The surface this binder covers on its target, a RidA family protein, centers on the end of a helix and the loop that follows it, flanked by a stretch near the N-terminus and an acidic tail. The binder, a 90-residue minibinder, lays a four-stranded sheet across it.

Target sequence: MEFIHTNHSKFSSGHYCPAIIHDGIAYISGQLPINYDLKEKFPKGSLKDQVKQALSNLEAVLIQCGSSRKSVLKTTVYVSDIDGWEEVNQTYAEFFGEHKPARTIVPTAGLHFNSLIEIDAVAAVESEENKG

Starting binder: GKKKVKQRASPVELGDILWFAVYAEVSEEDDKDTTNAPWLYVKYKYDKKKDTLSIERERHSKKLEKKDKKKLLKKFKKQFDKLVEEFKQQ

Predicted starting complex, target first:
């Protein structure tokens, strides 16, 4: 069992790990649309901006796990307003391109830091090895 | 040939440890479909307290040519060494 760290630990006080790898599968914690480079916890951009930031944060975790957006198996997408799902879907589709992970979209009463979106994922770890 | 490299990287600093995870795909310059592009992944670790460098994980697709892998590894190592020097100055 491997525990994955990210730069967001400077802003986290919760009891969770950014991701855990077990048996070639990465279990990735929900990614909020926080720009950790700005040292601010409250996202202020549009829904589209927040989807982009959450997916960028997800990609950073995927890379730390030895995975990629092409290897994502399942996502759960939490939205504060279900009426925004089409805009979410457009940006989400741009990120994954031809790859279509299994997906659930969940409307919520609210998300931390007044976020409009949160995304978690389960991903396969790339299995081919360097033999050289 | 004219090859296009698409790279994604995630440097992480926690305490005395620096991790540099990097993923790159290699495709022909005019190829718009990268679904099956050859790729290389490396995760480097630097321990500031021990002053040690290691590779925690290295993977690549079967299709990645040895020439391209060698070129990417050289590029990745150069990027990692720069991050290590910056990390030491903190």
């Amino acid at each position: 069992m491997e525990f994955i760290h990210t730069n967001h630990s400077k802003f986290s006080s919760g009891h969770y790990c950014p991701a855990i790898i077990h048996d070639g599968i990465a279990y990735i914690s929900g990614q909020l649309p926080i720009n950790y480079d700005l040292k601010e916890k409250f996202p202020k951009g549009s829904l589209k901006d927040q989807v982009k930031q959450a997916l960028s944060n997800l990609e950073a975790v995927l890379i730390q796990c030895g995975s990629s957006r092409k290897s994502v198996l399942k996502t759960t997408v939490y939205v504060s307003d279900i009426d925004g799902w089409e805009e979410v879907n457009q940006t989400y589709a741009e990120f994954f391109g031809e790859h279509k992970p299994a997906r659930t979209i969940v409307p919520t009463a609210g998300l931390h830091f007044n976020s409009l979106i949160e995304i978690d994922a389960v991903a396969a770890v790339e299995s081919e090895e360097n033999k050289g | 040939g004219k090859k296009k490299v698409k790279q994604r990287a995630s440097p992480v600093e926690l305490g005395d440890i620096l991790w540099f995870a990097v993923y790159a795909e290699v495709s022909e310059e005019d190829d718009k479909d990268t679904t099956n592009a050859p790729w290389l992944y490396v995760k480097y670790k630097y321990d500031k307290k021990k002053d040690t460098l290691s590779i925690e994980r290295e993977r690549h697709s079967k299709k990645l040519e040895k020439k391209d892998k060698k070129k990417l590894l050289k590029k990745f190592k150069k990027q990692f060494d720069k991050l290590v020097e910056e990390f030491k100055q903190q």

All structures and binding effects here are computed, not measured, and may be mistaken. Each candidate edits the incumbent, the best binder so far, and its edits carry forward only if it takes over.

## Candidate 1: A21V, E58D

Does the A21V, E58D variant bind better or worse than the starting design? Far worse, by prediction. Binder Ala21 sits against Ile63 and Gln64 of the target helix, while Glu58 only grazes target Asn130. The variant has no reliable placement on the target. Branched valine may crowd the helix, though neither edit is tested alone.

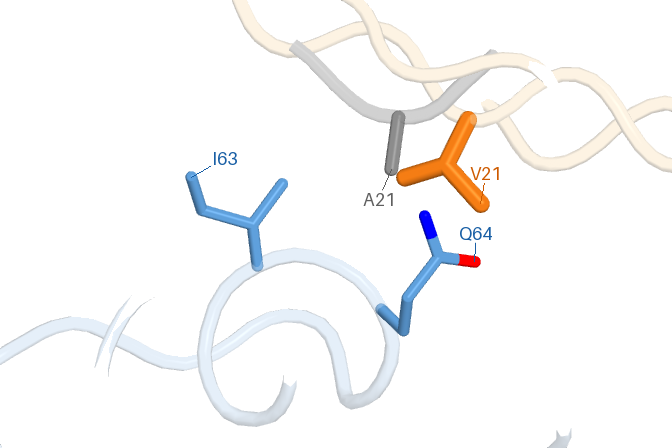
A21V beside target Ile63 and Gln64, with the old side chain gray, the new one orange and target residues blue. Only one of the repeated predictions is pictured each time, with dashes for its possible hydrogen bonds; the text follows the consensus of the predictions, so the two can differ.

## Candidate 2: A9F, K69S

Do A9F and K69S reduce affinity? No, predicted affinity stays about level. Binder position 9 only brushes target Ile63, even with a large ring. Ser69 loses the lysine's hydrogen bond to target Asn130, suggesting that this link to the tail matters little.

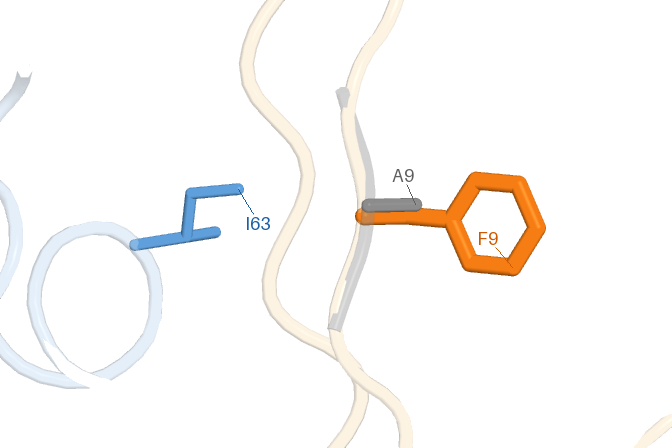
A9F beside target Ile63.

## Candidate 3: E25N, E58S

Would E25N with E58S bind less well than the incumbent? No, it is expected to bind about as well. Neutral Asn25 gives up the salt bridge to target Lys70, which therefore seems dispensable. Binder position 58 trades a faint contact with target Asn130 for one with Glu128.

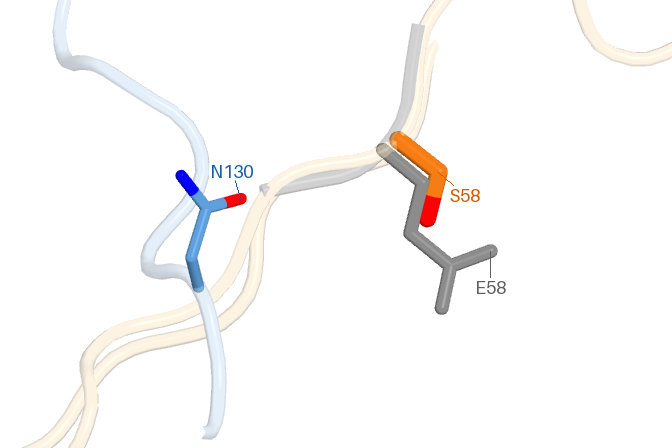
E58S near target Asn130.

## Candidate 4: A9V, D33E

Does A9V with D33E retain, exceed or fall short of the incumbent's binding? It exceeds it in the prediction and takes over. Val9 skims target Ile63 as alanine did, and the longer Glu33 just reaches target Glu98, where aspartate had no lasting contact. Valine generally suits a strand, but the contacts don't explain the gain.

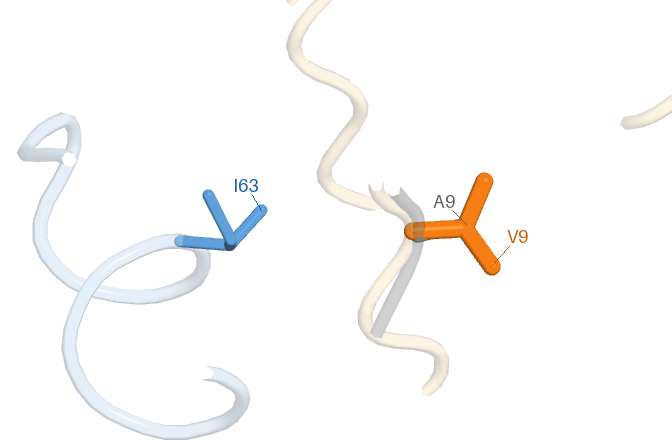
A9V beside target Ile63.

## Candidate 5: R8N, Y41N

Do R8N and Y41N bring a gain in affinity? No, computed affinity is about unchanged. Asn8 replaces a salt bridge to target Glu59 with a hydrogen bond. Asn41 keeps the tyrosine's bond to the backbone of target Gly66 but lets go of Ile63. Binder Glu25 also loses its salt bridge. New contacts, including binder Arg57 to the backbone of target Gln64, may compensate.

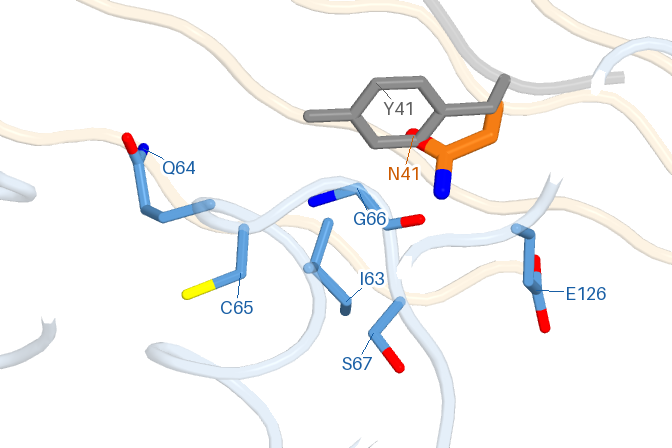
Y41N with target Ile63, Gln64, Gly66 and Glu126.

## Candidate 6: E25K, E33D

Is E25K with E33D beneficial, detrimental or neutral? It is predicted to be strongly detrimental, with no convincing bound arrangement. E33D restores the starting residue near target Glu98, while E25K makes the partner of target Lys70 positive. Since neutral Asn25 was tolerated, repulsion is a likelier cause than the missing salt bridge.

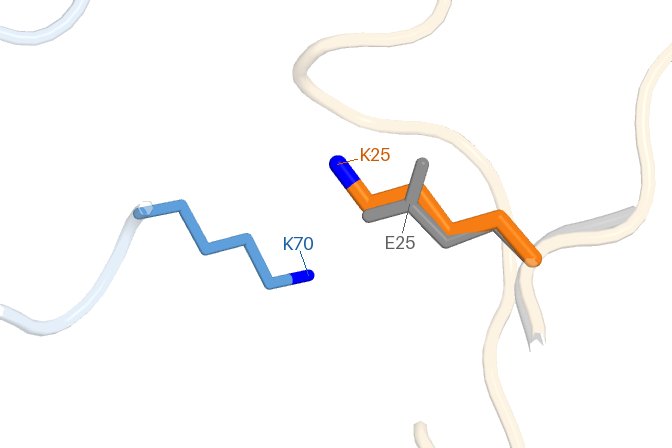
E25K near target Lys70, overlaid on the incumbent's pose.

## Candidate 7: Y41K, K43Y, E58R, R59N

Is binding better or worse with Y41K, K43Y, E58R and R59N? Modelled binding drops sharply, and the binder's position becomes uncertain. In the incumbent, Tyr41 and Lys43 hydrogen-bond to the target backbone at Ile63, Gln64 and Gly66, while Arg59 grazes the tail and Glu58 has no stable partner. Disrupting the bonds around the helix end is one plausible cause.

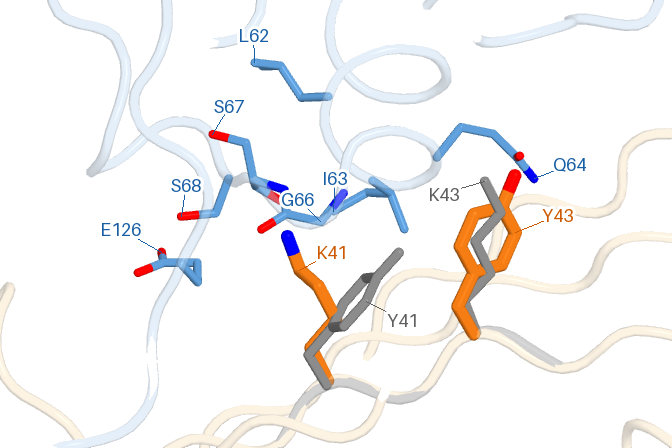
Y41K and K43Y near target Ile63, Gln64 and Gly66, overlaid on the incumbent's pose.

## Candidate 8: R57K, R59Q

Do R57K and R59Q reduce affinity? Yes, greatly, in a prediction that yields no dependable complex. Binder Arg57 forms a salt bridge with target Glu2, and Arg59 lies lightly along target Glu126 to Glu128. Lysine keeps the charge but lacks arginine's broad hydrogen-bonding tip, while glutamine removes a positive charge beside the acidic tail. Either could matter.

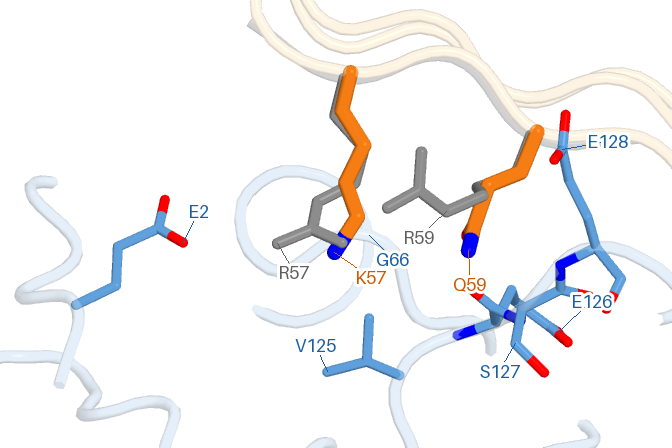
R57K and R59Q near target Glu2, Glu126 and Glu128, overlaid on the incumbent's pose.

## Candidate 9: S10T, V12T, A21I, R59Q

Would a variant with S10T, V12T, A21I and R59Q bind less well? Yes, far less well as modelled, with no clear docking position. Binder Ser10 and Ala21 nestle against the target helix, Val12 rests on target Thr6 and Gln64, and Arg59 skirts the tail. Extra bulk at the helix may be the problem, echoing A21V, but R59Q also featured in an earlier loss.

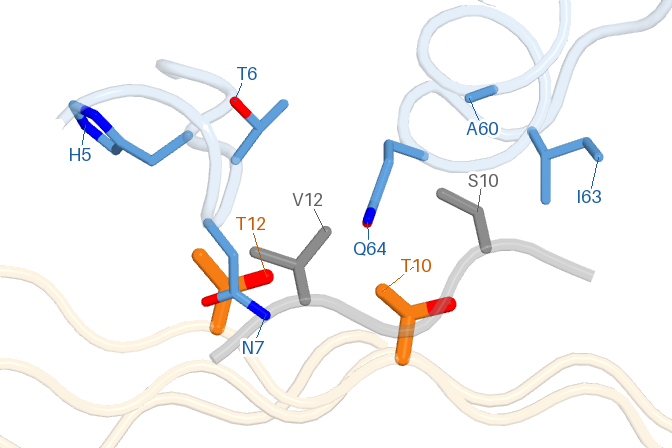
V12T and S10T with target Thr6, Ala60, Ile63 and Gln64.

## Candidate 10: S10L, V12A, T35L, K62N

Does a binder with S10L, V12A, T35L and K62N match, exceed or trail the incumbent? Its predicted binding trails badly, and no trustworthy fit emerges. Leucine cannot make the serine's side-chain hydrogen bond to the backbone of target Ala60, and alanine offers target Thr6 and Gln64 less surface. These seem likelier causes than replacing binder Thr35 and Lys62, which hardly meet the target.

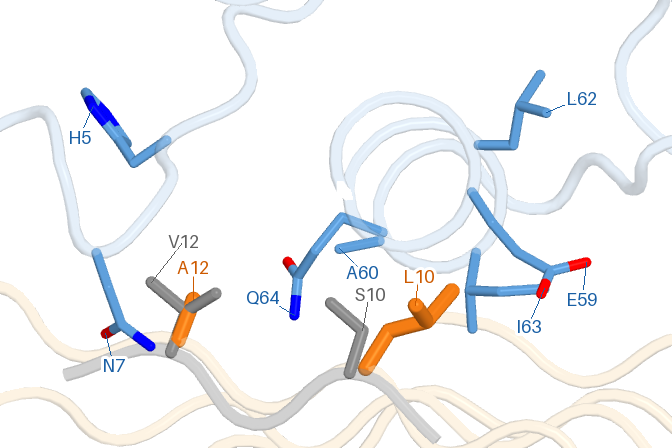
S10L and V12A near target His5, Ala60 and Gln64, overlaid on the incumbent's pose.

## Candidate 11: Y23R, Y41N

Do Y23R and Y41N bring a gain in affinity? Yes, a large predicted gain, making this the new incumbent. Arg23 lies against target Ile63 and Ser68 as tyrosine did, but exchanges a hydrogen bond to target Lys70 for a salt bridge with Glu126. Its long stem supplies packing while its charged tip meets the acidic tail.

Asn41 again keeps target Gly66 and releases Ile63. Binder Val12, Thr34 and Thr35 gain contacts with target His5, Lys70 and Glu98, respectively. Y41N brought no gain alongside R8N, which points toward Arg23, although the smaller neighbor may give it room.

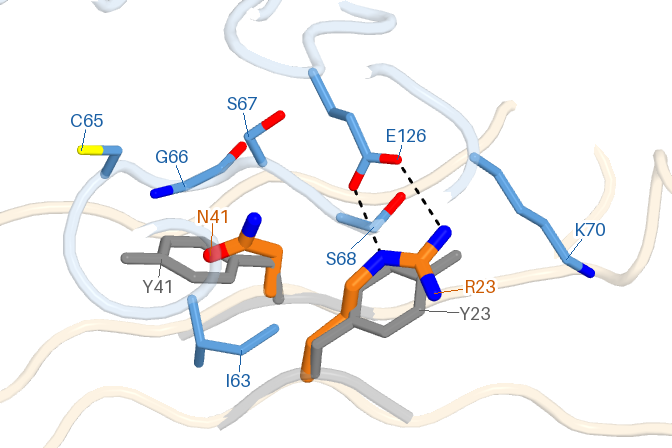
Y23R and Y41N with target Ile63, Gly66, Ser68, Lys70 and Glu126.

## Candidate 12: E28L, K67E

Is E28L with K67E helpful, harmful or neutral? Neutral, by prediction. Neither binder position holds a lasting target contact before or after. Binder Thr35 slips off target Glu98, apparently at little cost.

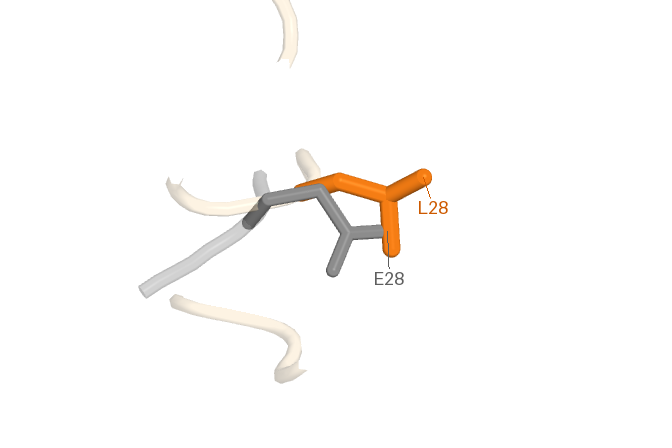
E28L, with no target residue close enough to draw.

## Candidate 13: E13D, L14M, K43V, R57I

Does the variant with E13D, L14M, K43V and R57I hold the target more or less tightly than the incumbent? Much less tightly, as computed, and its bound geometry is left unresolved. In the incumbent, Glu13's backbone bonds to target Asn7, Leu14 leans on target His5, and Lys43 and Arg57 donate hydrogen bonds around target Gln64. Valine and isoleucine side chains cannot donate such bonds, which may explain the drop.

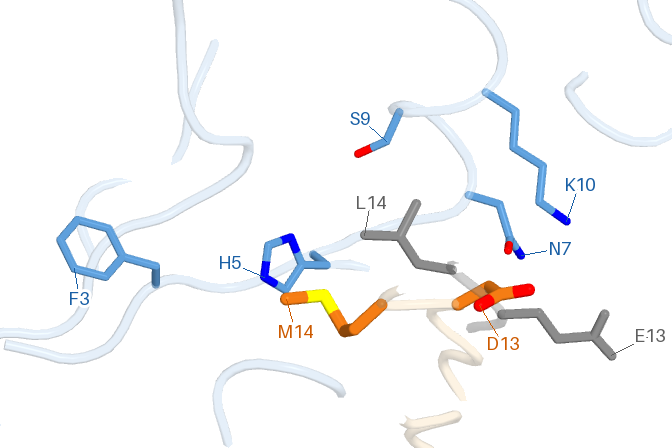
L14M and E13D near target His5 and Asn7, overlaid on the incumbent's pose.

## Candidate 14: K6E, E13Y, E33D, K67E

Do K6E, E13Y, E33D and K67E reduce affinity? No, they raise predicted affinity, and all four carry forward. Tyr13 keeps the bond to target Asn7, which uses the binder's backbone. Binder positions 6, 33 and 67 have no persistent target contact before or after. Elsewhere, binder Trp19 gains a backbone hydrogen bond to target Gln64, and Thr35 leaves target Glu98. The contacts don't reveal which edit helps.

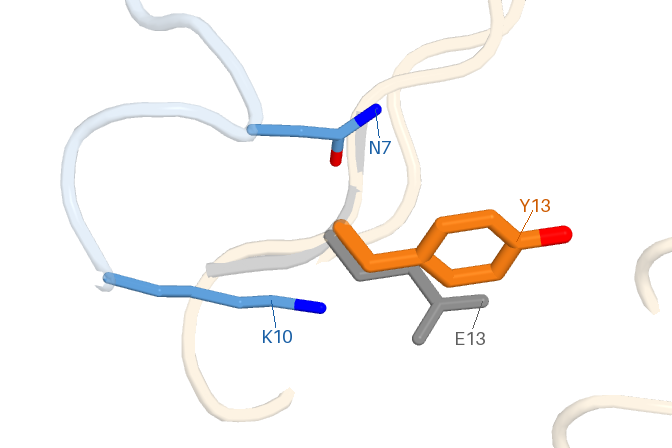
E13Y with target Asn7 and Lys10.

## Candidate 15: W19G, R23T, T35W, W39K

Would a variant with W19G, R23T, T35W and W39K bind less well? Yes, it is expected to bind far less well, and it cannot be placed reliably. Glycine removes the ring covering target His5, while R23T and W39K replace the salt bridge and aromatic contact at target Glu126. T35W adds bulk near target Lys70 and Glu98. Any of these could contribute.

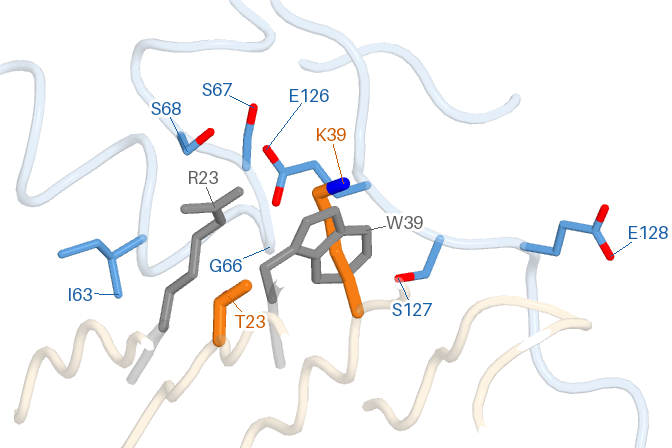
R23T and W39K with target Ile63, Ser68 and Glu126.

## Candidate 16: S10M, Y13L, W19I, T35D

Does a binder with S10M, Y13L, W19I and T35D retain, exceed or fall short of the incumbent's binding? It falls far short in the prediction. Met10 loses the hydrogen bond to target Ala60 and the contact with Ile63. Ile19 no longer reaches target His5, binder Val12 leaves it too, and Lys43 loses a bond to target Gln64. Leu13 keeps its bond to target Asn7 and Asp35 settles against target Glu98, so binder positions 10 and 19 are the likelier causes.

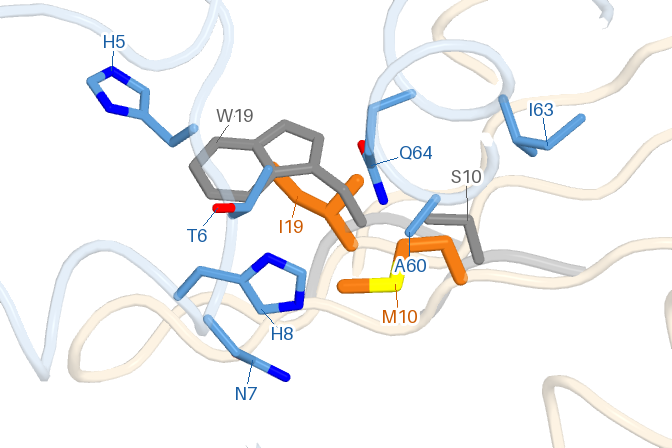
S10M and W19I with target His5, Ala60, Ile63 and Gln64.

## What the target asks for

Candidate 14 is the best design, with far better predicted binding than the start. It carries K6E, A9V, E13Y, Y23R, Y41N and K67E, with position 33 back at aspartate.

Final binder: GKKKVEQRVSPVYLGDILWFAVRAEVSEEDDKDTTNAPWLNVKYKYDKKKDTLSIERERHSKKLEKEDKKKLLKKFKKQFDKLVEEFKQQ

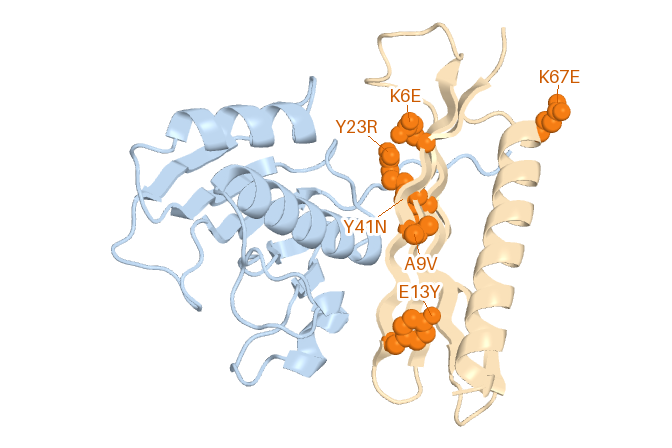
The final complex, with the target pale blue, the binder pale orange and side chains that differ from the start as orange spheres.

Because edits always come in groups, the lessons for single positions are inferences. The predictions favor small binder residues, Ser10 and Ala21, against the target helix at Ala60, Ile63 and Gln64. They favor hydrophobic cover for target His5 from binder Val12, Leu14 and Trp19, and long, positive hydrogen-bond donors, Lys43 and Arg57, at the helix end. The largest predicted gain pairs binder Arg23, which bridges to target Glu126, with a compact Asn41.

The changes they suggest avoiding are added bulk at binder positions 10 and 21, loss of the ring at 19, hydrophobic replacements at 43 and 57, and a positive charge at 25 facing target Lys70.